Client: The site I'm curious about has a proline in a loop, right beside a methionine. The protein is a DUF3347 domain-containing protein from Flavobacteriaceae, and I have an 81-residue minibinder designed against it.

The target sequence is MKTLFKTTVLMLAIASLVSCKNETKNDNKNSDSVTENAKTDGLTFNDDKVGKQFQHYIHLKTALVNSDFNEAQSGAKMLMENTGDADLKGMLSKISETTDIEVQRTIFSDVTEKMTDVVAASLSSGEVYKQFCPMAFNNKGGYWLSKEEEIRNPYFGNKMLKCGKVTETLK

The starting binder is QPPVDLKDLSPEEFFEVMEEYEELEDEELEEVLEELEEEYEAYKSPKYRKFLRFLRRLGFSEREIRLFAIWYIYVEYYLNQ

Predicted starting complex, target first:
């Protein structure tokens, strides 16, 4: 009984955080700040282009965490404009052209596979966490990358926000 | 006393129940899982056993495996039927 009450309170706190995002939705001033601040997050890359790519990857992931297909389209377009990899461009183009978040999430798992290799090859300082939820995609599992150890699941959003575990740290 | 009747729970309600399960001691959690496994005959499924082996290969703890097993039972036997 008291356990259920504590659970309910935690869910309300998560809802509060979602509400706060609405205030900043129209001000995408982050693109210039994020680009210039990529190295201030404790991450540096041998290739500055990879730093920009990873920032847009995180934008895309965060959109899926928030179940926001419009922002996922935006993040995918920005990442697509910053990569020369034809396979990655094809995946991101499909994400940018659909409003079906489950299709976006499915393709995002493939984008993560490519981005894992890109980040691992270029990361020169800091840590990137490869995270995993075994329940994603009808229990086949899904990976994502994060700047933080905290689990914020992009495949389920608020339905299972904390479903996951860090399985690898890229350094 | 966390519920073991998962029938008709929405995903949001099931998430709340899972948070209760996360606060259980290991013995209590094992008892909940055993009851669910028996009720839904999950232990007879090769797919379920493969899923558990997959989690062990990835290095999840037995406690984590039990929590994910309950998620599996909810998803495979309640939501997808």
């Amino acid at each position: 009984m008291k356990t259920l009450f504590k659970t309910t309170v935690l869910m309300l706190a998560i809802a509060s955080l979602v509400s706060c995002k609405n205030e900043t939705k129209n001000d995408n001033k982050n693109s210039d700040s994020v680009t210039e601040n990529a190295k201030t997050d404790g991450l540096t890359f041998n290739d500055d282009k990879v730093g920009k790519q990873f920032q847009h990857y995180i934008h895309l992931k965060t959109a899926l965490v928030n179940s926001d297909f419009n922002e996922a389209q935006s993040g995918a377009k920005m990442l697509m404009e910053n990569t020369g990899d034809a396979d990655l461009k094809g995946m991101l183009s499909k994400i940018s052209e659909t409003t079906d978040i489950e299709v976006q999430r499915t393709i995002f798992s493939d984008v993560t596979e490519k981005m894992t290799d890109v980040v691992a090859a270029s990361l020169s300082s800091g840590e990137v966490y490869k995270q995993f939820c075994p329940m994603a995609f009808n229990n086949k599992g899904g990976y994502w990358l994060s700047k933080e150890e905290e689990i914020r699941n992009p495949y389920f959003g608020n339905k299972m926000l904390k479903c996951g575990k860090v399985t690898e740290t890229l350094k | 006393q966390p519920p073991v009747d998962l029938k008709d729970l929405s995903p949001e309600e099931f998430f709340e129940v899972m948070e209760e399960y996360e606060e259980l001691e290991d013995e209590e959690l094992e008892e909940v899982l055993e009851e669910l496994e028996e009720e839904y005959e999950a232990y007879k499924s090769p797919k379920y056993r493969k899923f558990l082996r997959f989690l062990r290969r990835l290095g999840f703890s037995e406690r984590e495996i039990r929590l994910f097993a309950i998620w599996y039972i909810y998803v495979e036997y309640y939501l997808n039927q």

Consultant: That is the target's Pro134, followed by Met135. The binder's Phe51, Leu55 and Phe68 rest against the proline, while Trp71 and Val75 meet the methionine. Nearby, the binder's Glu64 forms a salt bridge with the target's Lys165. All structures and outcomes here are a prediction model's view of the interface, and none is a laboratory measurement. Each step is compared with the parent sequence, meaning the best design up to that point.

Client: The first substitution is S61T. The binder's Ser61 sits in a loop and makes no consistent contact with the target.

Consultant: The calculation has no real preference, so serine stays. The pose moves, but threonine finds no lasting partner either, which probably leaves its extra methyl group with little to do.

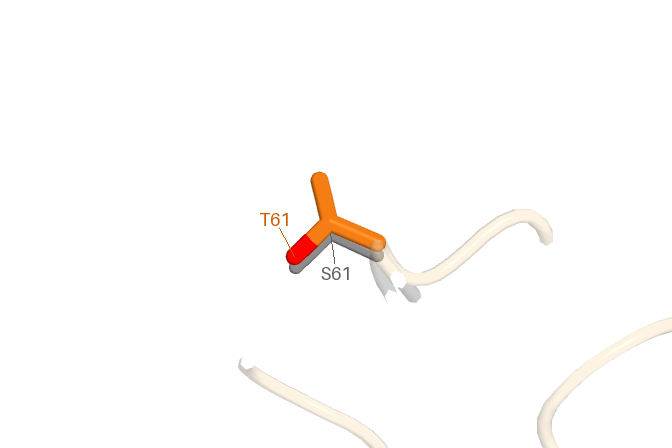
S61T, with the old binder overlaid on the new pose, has no target residue near enough to draw; close-ups show old side chains in gray, new ones in orange and target residues in blue. Here and below, any dashes link polar atoms that lie close in one sampled model; the text goes by what most predictions agree on, which may be fewer bonds.

Client: What about W71R? Trp71, in the binder's fourth helix, lies against the target's Met135 and Met160.

Consultant: It is predicted to strengthen binding greatly, and it becomes the parent sequence. Arginine keeps both methionines and adds the target's Cys163. The binder also repositions, bringing its Phe14 to Met160 and its Phe68 to Gly164. A slender, flexible chain may let the helix settle where the rigid indole ring does not.

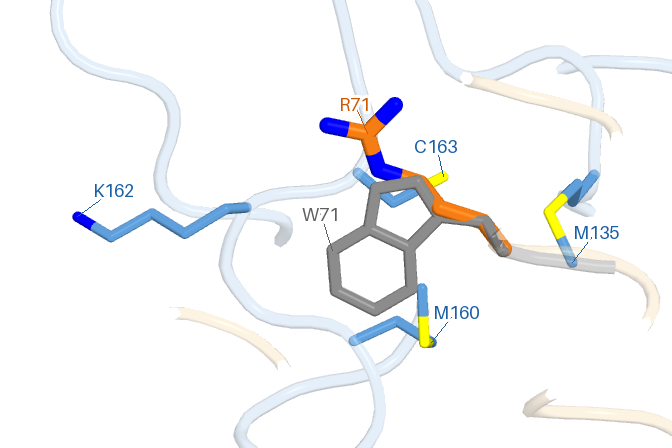
W71R, with the old binder overlaid on the new pose, beside target Met135, Met160, Lys162 and Cys163.

Client: Further along that helix is Y74M. Tyr74 only grazes the target's Met160.

Consultant: This scores far below the parent sequence and is dropped. The model can no longer place the binder with confidence. So light a contact doesn't explain the loss, though the ring might help support the binder's own fold.

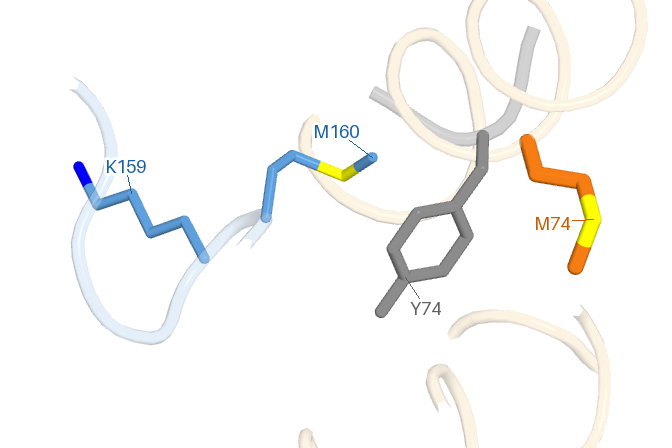
Y74M, overlaid on the parent's pose, near target Lys159 and Met160.

Client: And F68Q? The binder's Phe68 now covers the target's Pro134, Cys163 and Gly164.

Consultant: The calculation strongly disfavors it, and no reliable arrangement emerges. Proline and glycine offer surfaces that a flat ring can lie against, and a flexible amide may be a poor replacement in this parent sequence.

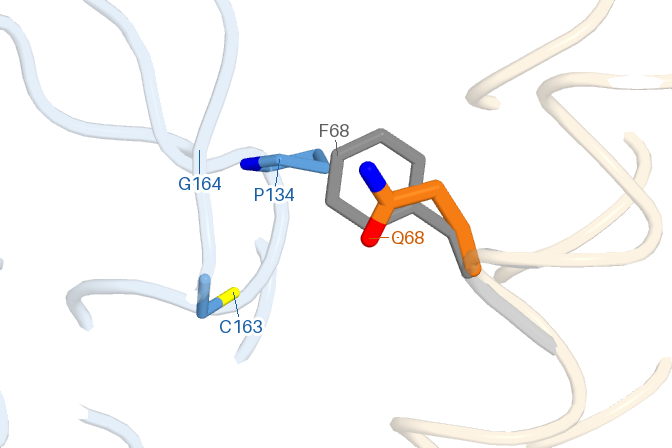
F68Q, overlaid on the parent's pose, with target Pro134, Cys163 and Gly164.

Client: F68L puts a hydrophobic side chain in place of the same ring, over the same patch.

Consultant: Leucine is also predicted to impair binding severely, with the docking again uncertain. Being nonpolar is apparently not enough here, and the ring's shape or reach may matter. Phe68 stays.

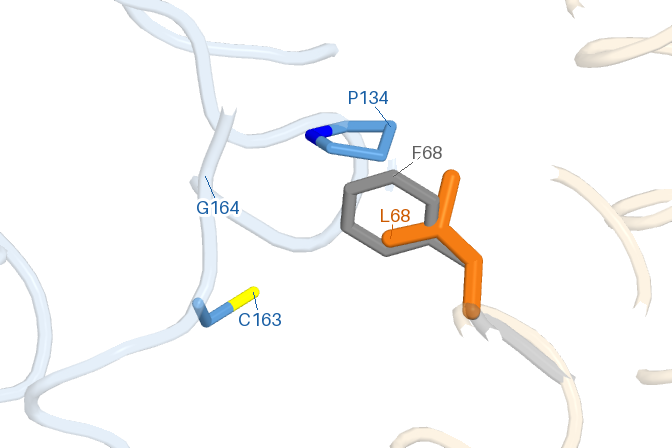
F68L, overlaid on the parent's pose, facing target Pro134, Cys163 and Gly164.

Client: Next is F15Y/F60E. Phe15, in the binder's first helix, touches the target's Lys162. Phe60, in a binder loop, touches Phe132, Pro134 and Lys165.

Consultant: The pair falls far below the parent sequence and is set aside. There is no trustworthy pose to inspect. Putting a charge against Phe132 and Pro134 could be costly, but the added hydroxyl at position 15 can't be ruled out.

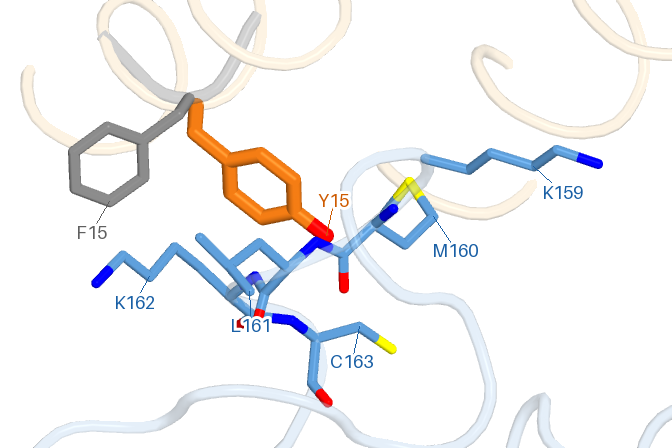
F15Y from the paired substitution, overlaid on the parent's pose, with target Lys159, Met160, Leu161, Lys162 and Cys163.

Client: How does F60M fare, replacing only that loop phenylalanine against Phe132, Pro134 and Lys165?

Consultant: It scores about level, so the parent sequence stands. Methionine loses the target's Phe132 and just brushes Pro134 and Lys165. That suggests close packing by this ring is dispensable, at least with another nonpolar residue in its place.

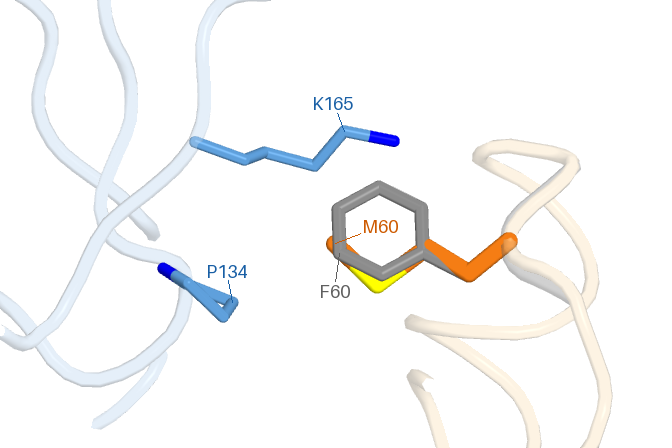
F60M, with the old binder overlaid on the new pose, near target Pro134 and Lys165.

Client: Then comes F51Q/F68V. Phe51, in the binder's third helix, contacts the target's Pro134, Met135 and Asn139, while Phe68 meets Pro134, Cys163 and Gly164.

Consultant: Predicted binding weakens sharply, and neither substitution is kept. The model finds no convincing placement, plausibly because two rings around the proline go at once. Since changing Phe68 alone can do as much damage, this says little about Phe51.

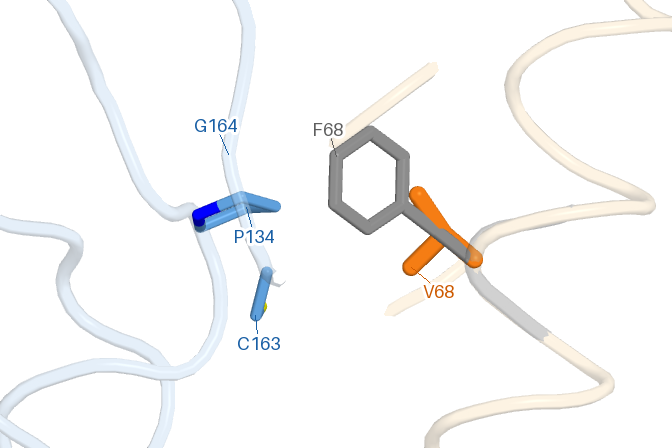
F68V from the paired substitution, overlaid on the parent's pose, with target Pro134, Cys163 and Gly164.

Client: R71E reverses a charge. The binder's Arg71 lies along the target's Met135, Met160 and Cys163.

Consultant: The calculation rates the two about equally, and arginine stays. Glutamate only skims those residues. In a shifted pose, the binder's Phe15 reaches Cys163 and its Phe60 reaches Thr167, while Phe14 leaves Met160 and Phe68 leaves Cys163 and Gly164. With either charge tolerated, the earlier gain probably owes more to removing tryptophan's bulk than to adding a positive charge.

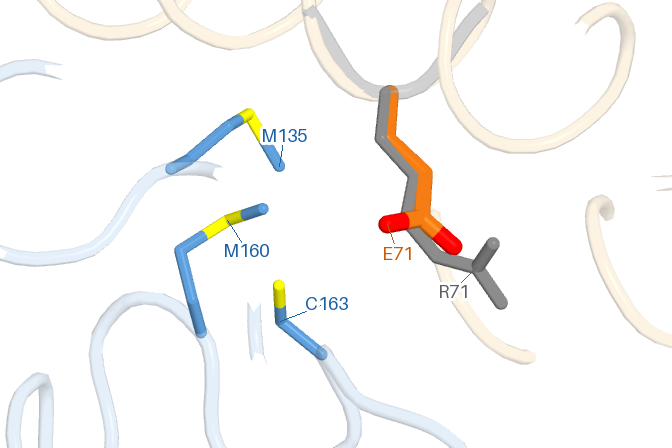
R71E, with the old binder overlaid on the new pose, beside target Met135, Met160 and Cys163.

Client: What happens with L58N? Leu58, in the binder's third helix, leans on the target's Phe132.

Consultant: It is predicted to weaken binding, so leucine is retained. The pose changes, and asparagine holds no stable contact. A short polar side chain likely makes a poorer cover for the target's aromatic ring.

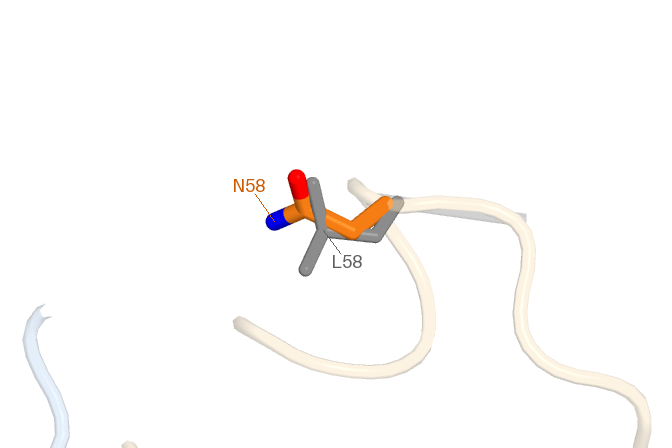
L58N, with the old binder overlaid on the new pose and no target residue close enough to draw.

Client: Now F15Q, where the binder's phenylalanine rests on the target's Lys162.

Consultant: The calculation favors this one, and it joins W71R in the parent sequence. Glutamine still lies against Lys162. The binder's Arg71 gains a hydrogen bond to that lysine's backbone, while Phe14 loses Met160. A polar chain may suit the lysine's surroundings better and leave room for the arginine.

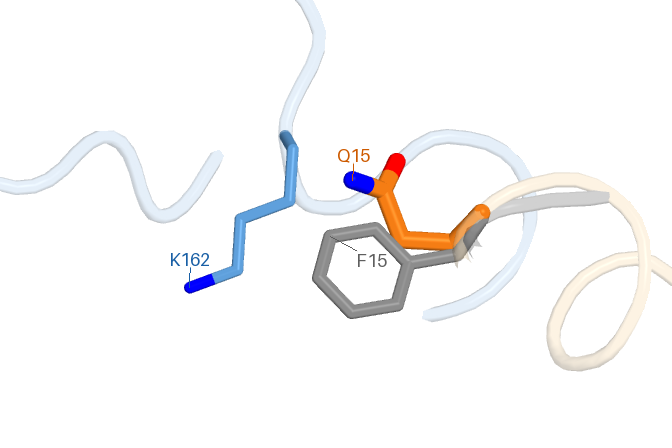
F15Q, with the old binder overlaid on the new pose, next to target Lys162.

Client: F60Y adds a hydroxyl to the binder's loop ring, which at this stage touches the target's Phe132 and Lys165.

Consultant: That scores below the parent sequence and isn't adopted. Tyrosine keeps only Lys165. The binder shifts, regaining the contact between its Phe14 and Met160, but Phe68 leaves Gly164 and Arg71 loses its backbone hydrogen bond. The cost may come from that rearrangement, since methionine gives up Phe132 without penalty.

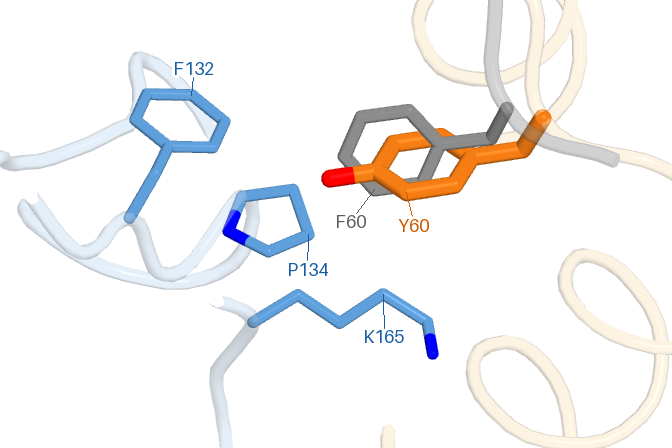
F60Y with target Phe132, Pro134 and Lys165.

Client: Consider Y72W/V75Y, both in the binder's fourth helix. Tyr72 contacts the target's Asn139, and Val75 contacts Met135 and Met160.

Consultant: Together they are predicted to improve binding, and both enter the parent sequence. As the pose adjusts, Trp72 meets Met135 instead of Asn139. Tyr75 keeps both methionines and extends to the target's Phe156, and Arg71 now also packs against Lys162. Larger rings plausibly cover this hydrophobic patch more fully, though neither substitution can be credited alone.

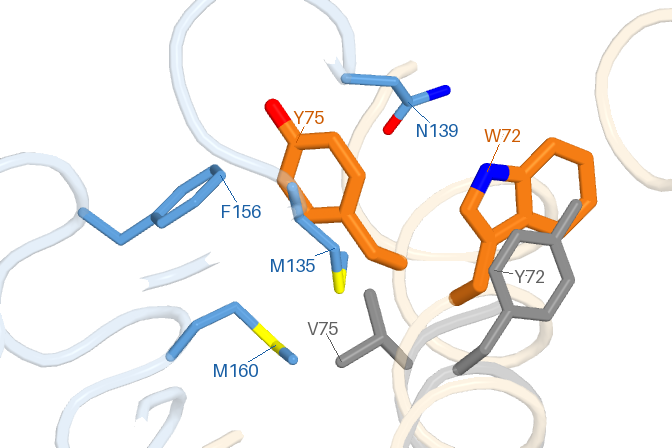
Y72W/V75Y with target Met135, Asn139, Phe156 and Met160.

Client: What does F60Y do in this new parent sequence, where Phe60 touches the target's Phe132, Pro134 and Lys165?

Consultant: This time the prediction is essentially unchanged, and phenylalanine stays. Tyrosine again keeps only Lys165, the pose moves, and the binder's Glu64 stops packing against that lysine. The stronger predicted interface elsewhere may cushion the change, so a substitution's effect can depend on its background.

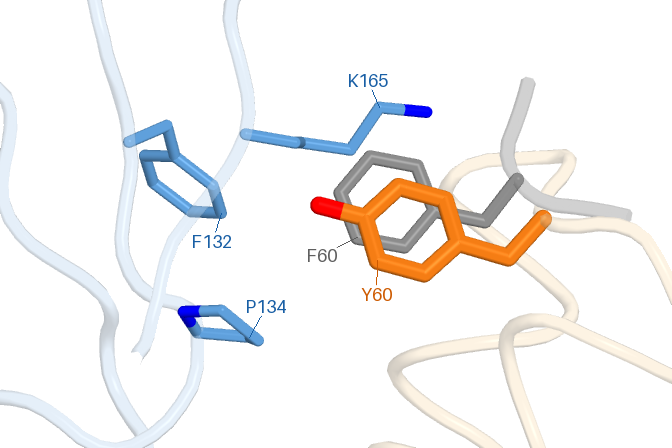
F60Y in the updated parent sequence, with target Phe132, Pro134 and Lys165.

Client: In L36Y/R56K, neither original residue has a regular target contact. Leu36 is in the binder's second helix and Arg56 in its third.

Consultant: The pair is heavily disfavored by the calculation and is discarded. The replacements don't engage the target either, yet the pose shifts. The binder's Tyr48 reaches Asn139, Phe51 reaches Lys140, and the Gly59 backbone hydrogen-bonds to Lys165. Meanwhile its Lys47 loses a hydrogen bond to Asn138, Phe51 leaves Met135, and Phe54 leaves Pro134. Altered packing within the binder could be responsible, but the two substitutions can't be separated.

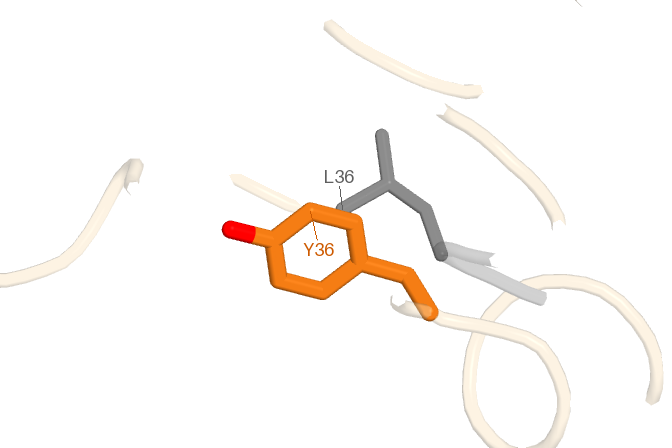
L36Y from the paired substitution, with the old binder overlaid on the new pose and no target residue within drawing range.

Client: And F60Y/E62P? Phe60 sits against the target's Phe132, Pro134 and Lys165, while Glu62, at the start of the binder's fourth helix, has no lasting contact.

Consultant: It scores much the same as the parent sequence, which stays in place. Tyr60 touches just Lys165, Glu64 again loses its packing there, and Pro62 has no steady partner. Proline is often accommodated at the beginning of a helix, which may be why this resembles F60Y alone.

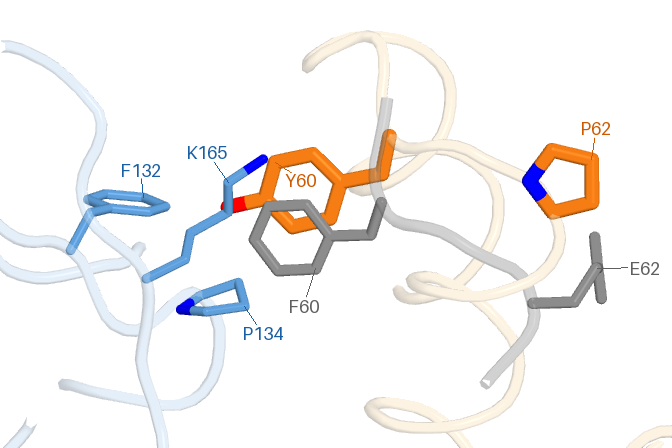
F60Y/E62P with target Phe132, Pro134 and Lys165.

Client: What about F68T, replacing the binder's ring over the target's Pro134, Cys163 and Gly164?

Consultant: Predicted binding is about even, and Phe68 is retained. Threonine makes only glancing contact with Pro134 and Met135 in a shifted pose. The contacts don't explain this tolerance after the losses with glutamine and leucine. The intervening substitutions may reduce reliance on the ring, but threonine's own shape could also matter.

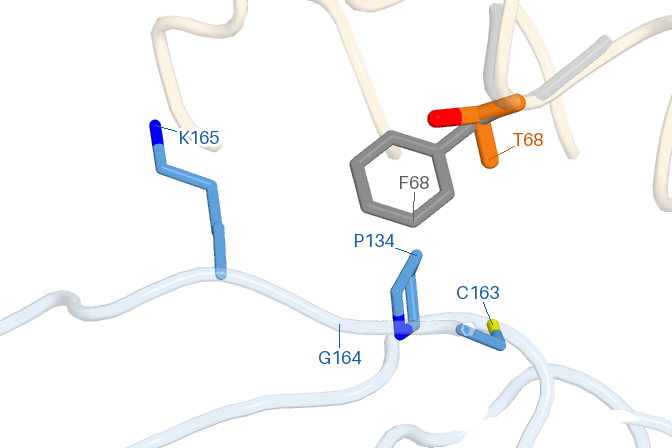
F68T with target Pro134, Cys163, Gly164 and Lys165.

Client: Which design comes out best overall?

Consultant: The one carrying F15Q/W71R/Y72W/V75Y. It scores far above the starting binder, and its interface is modelled with confidence.

Its sequence is QPPVDLKDLSPEEFQEVMEEYEELEDEELEEVLEELEEEYEAYKSPKYRKFLRFLRRLGFSEREIRLFAIRWIYYEYYLNQ

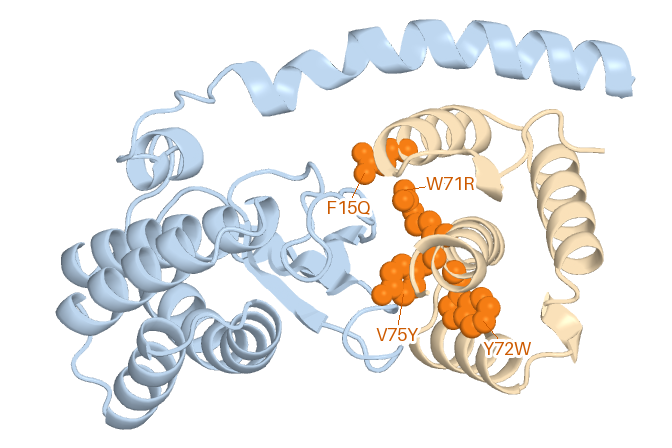
The whole final complex, with the target pale blue, the binder pale orange and side chains that differ from the start as orange spheres.

Client: So what does this target want from a binder?

Consultant: The predictions favor nonpolar cover around the target's Phe132 and Pro134, supplied by the binder's Phe51, Phe54, Leu55, Leu58, Phe60 and Phe68. Position 58 prefers leucine to asparagine. Position 60 accepts methionine, while tyrosine is neutral at best. Phenylalanine is the safest choice at 68, although threonine is tolerated in the final background.

Over the target's Met135, Phe156 and Met160, the calculation favors Trp72 and Tyr75 as a pair, with Tyr74 kept beside them. Position 71 does better with a flexible chain than with tryptophan, and arginine there can hydrogen-bond to the Lys162 backbone. Position 15, facing that lysine, favors glutamine over phenylalanine. The binder's Lys47 and Glu64 add modelled polar links to Asn138 and Lys165, though neither is varied here.

The predictions argue against stripping the rings around Pro134 together, putting glutamine or leucine at 68, or assuming that a residue with little target contact is free to change.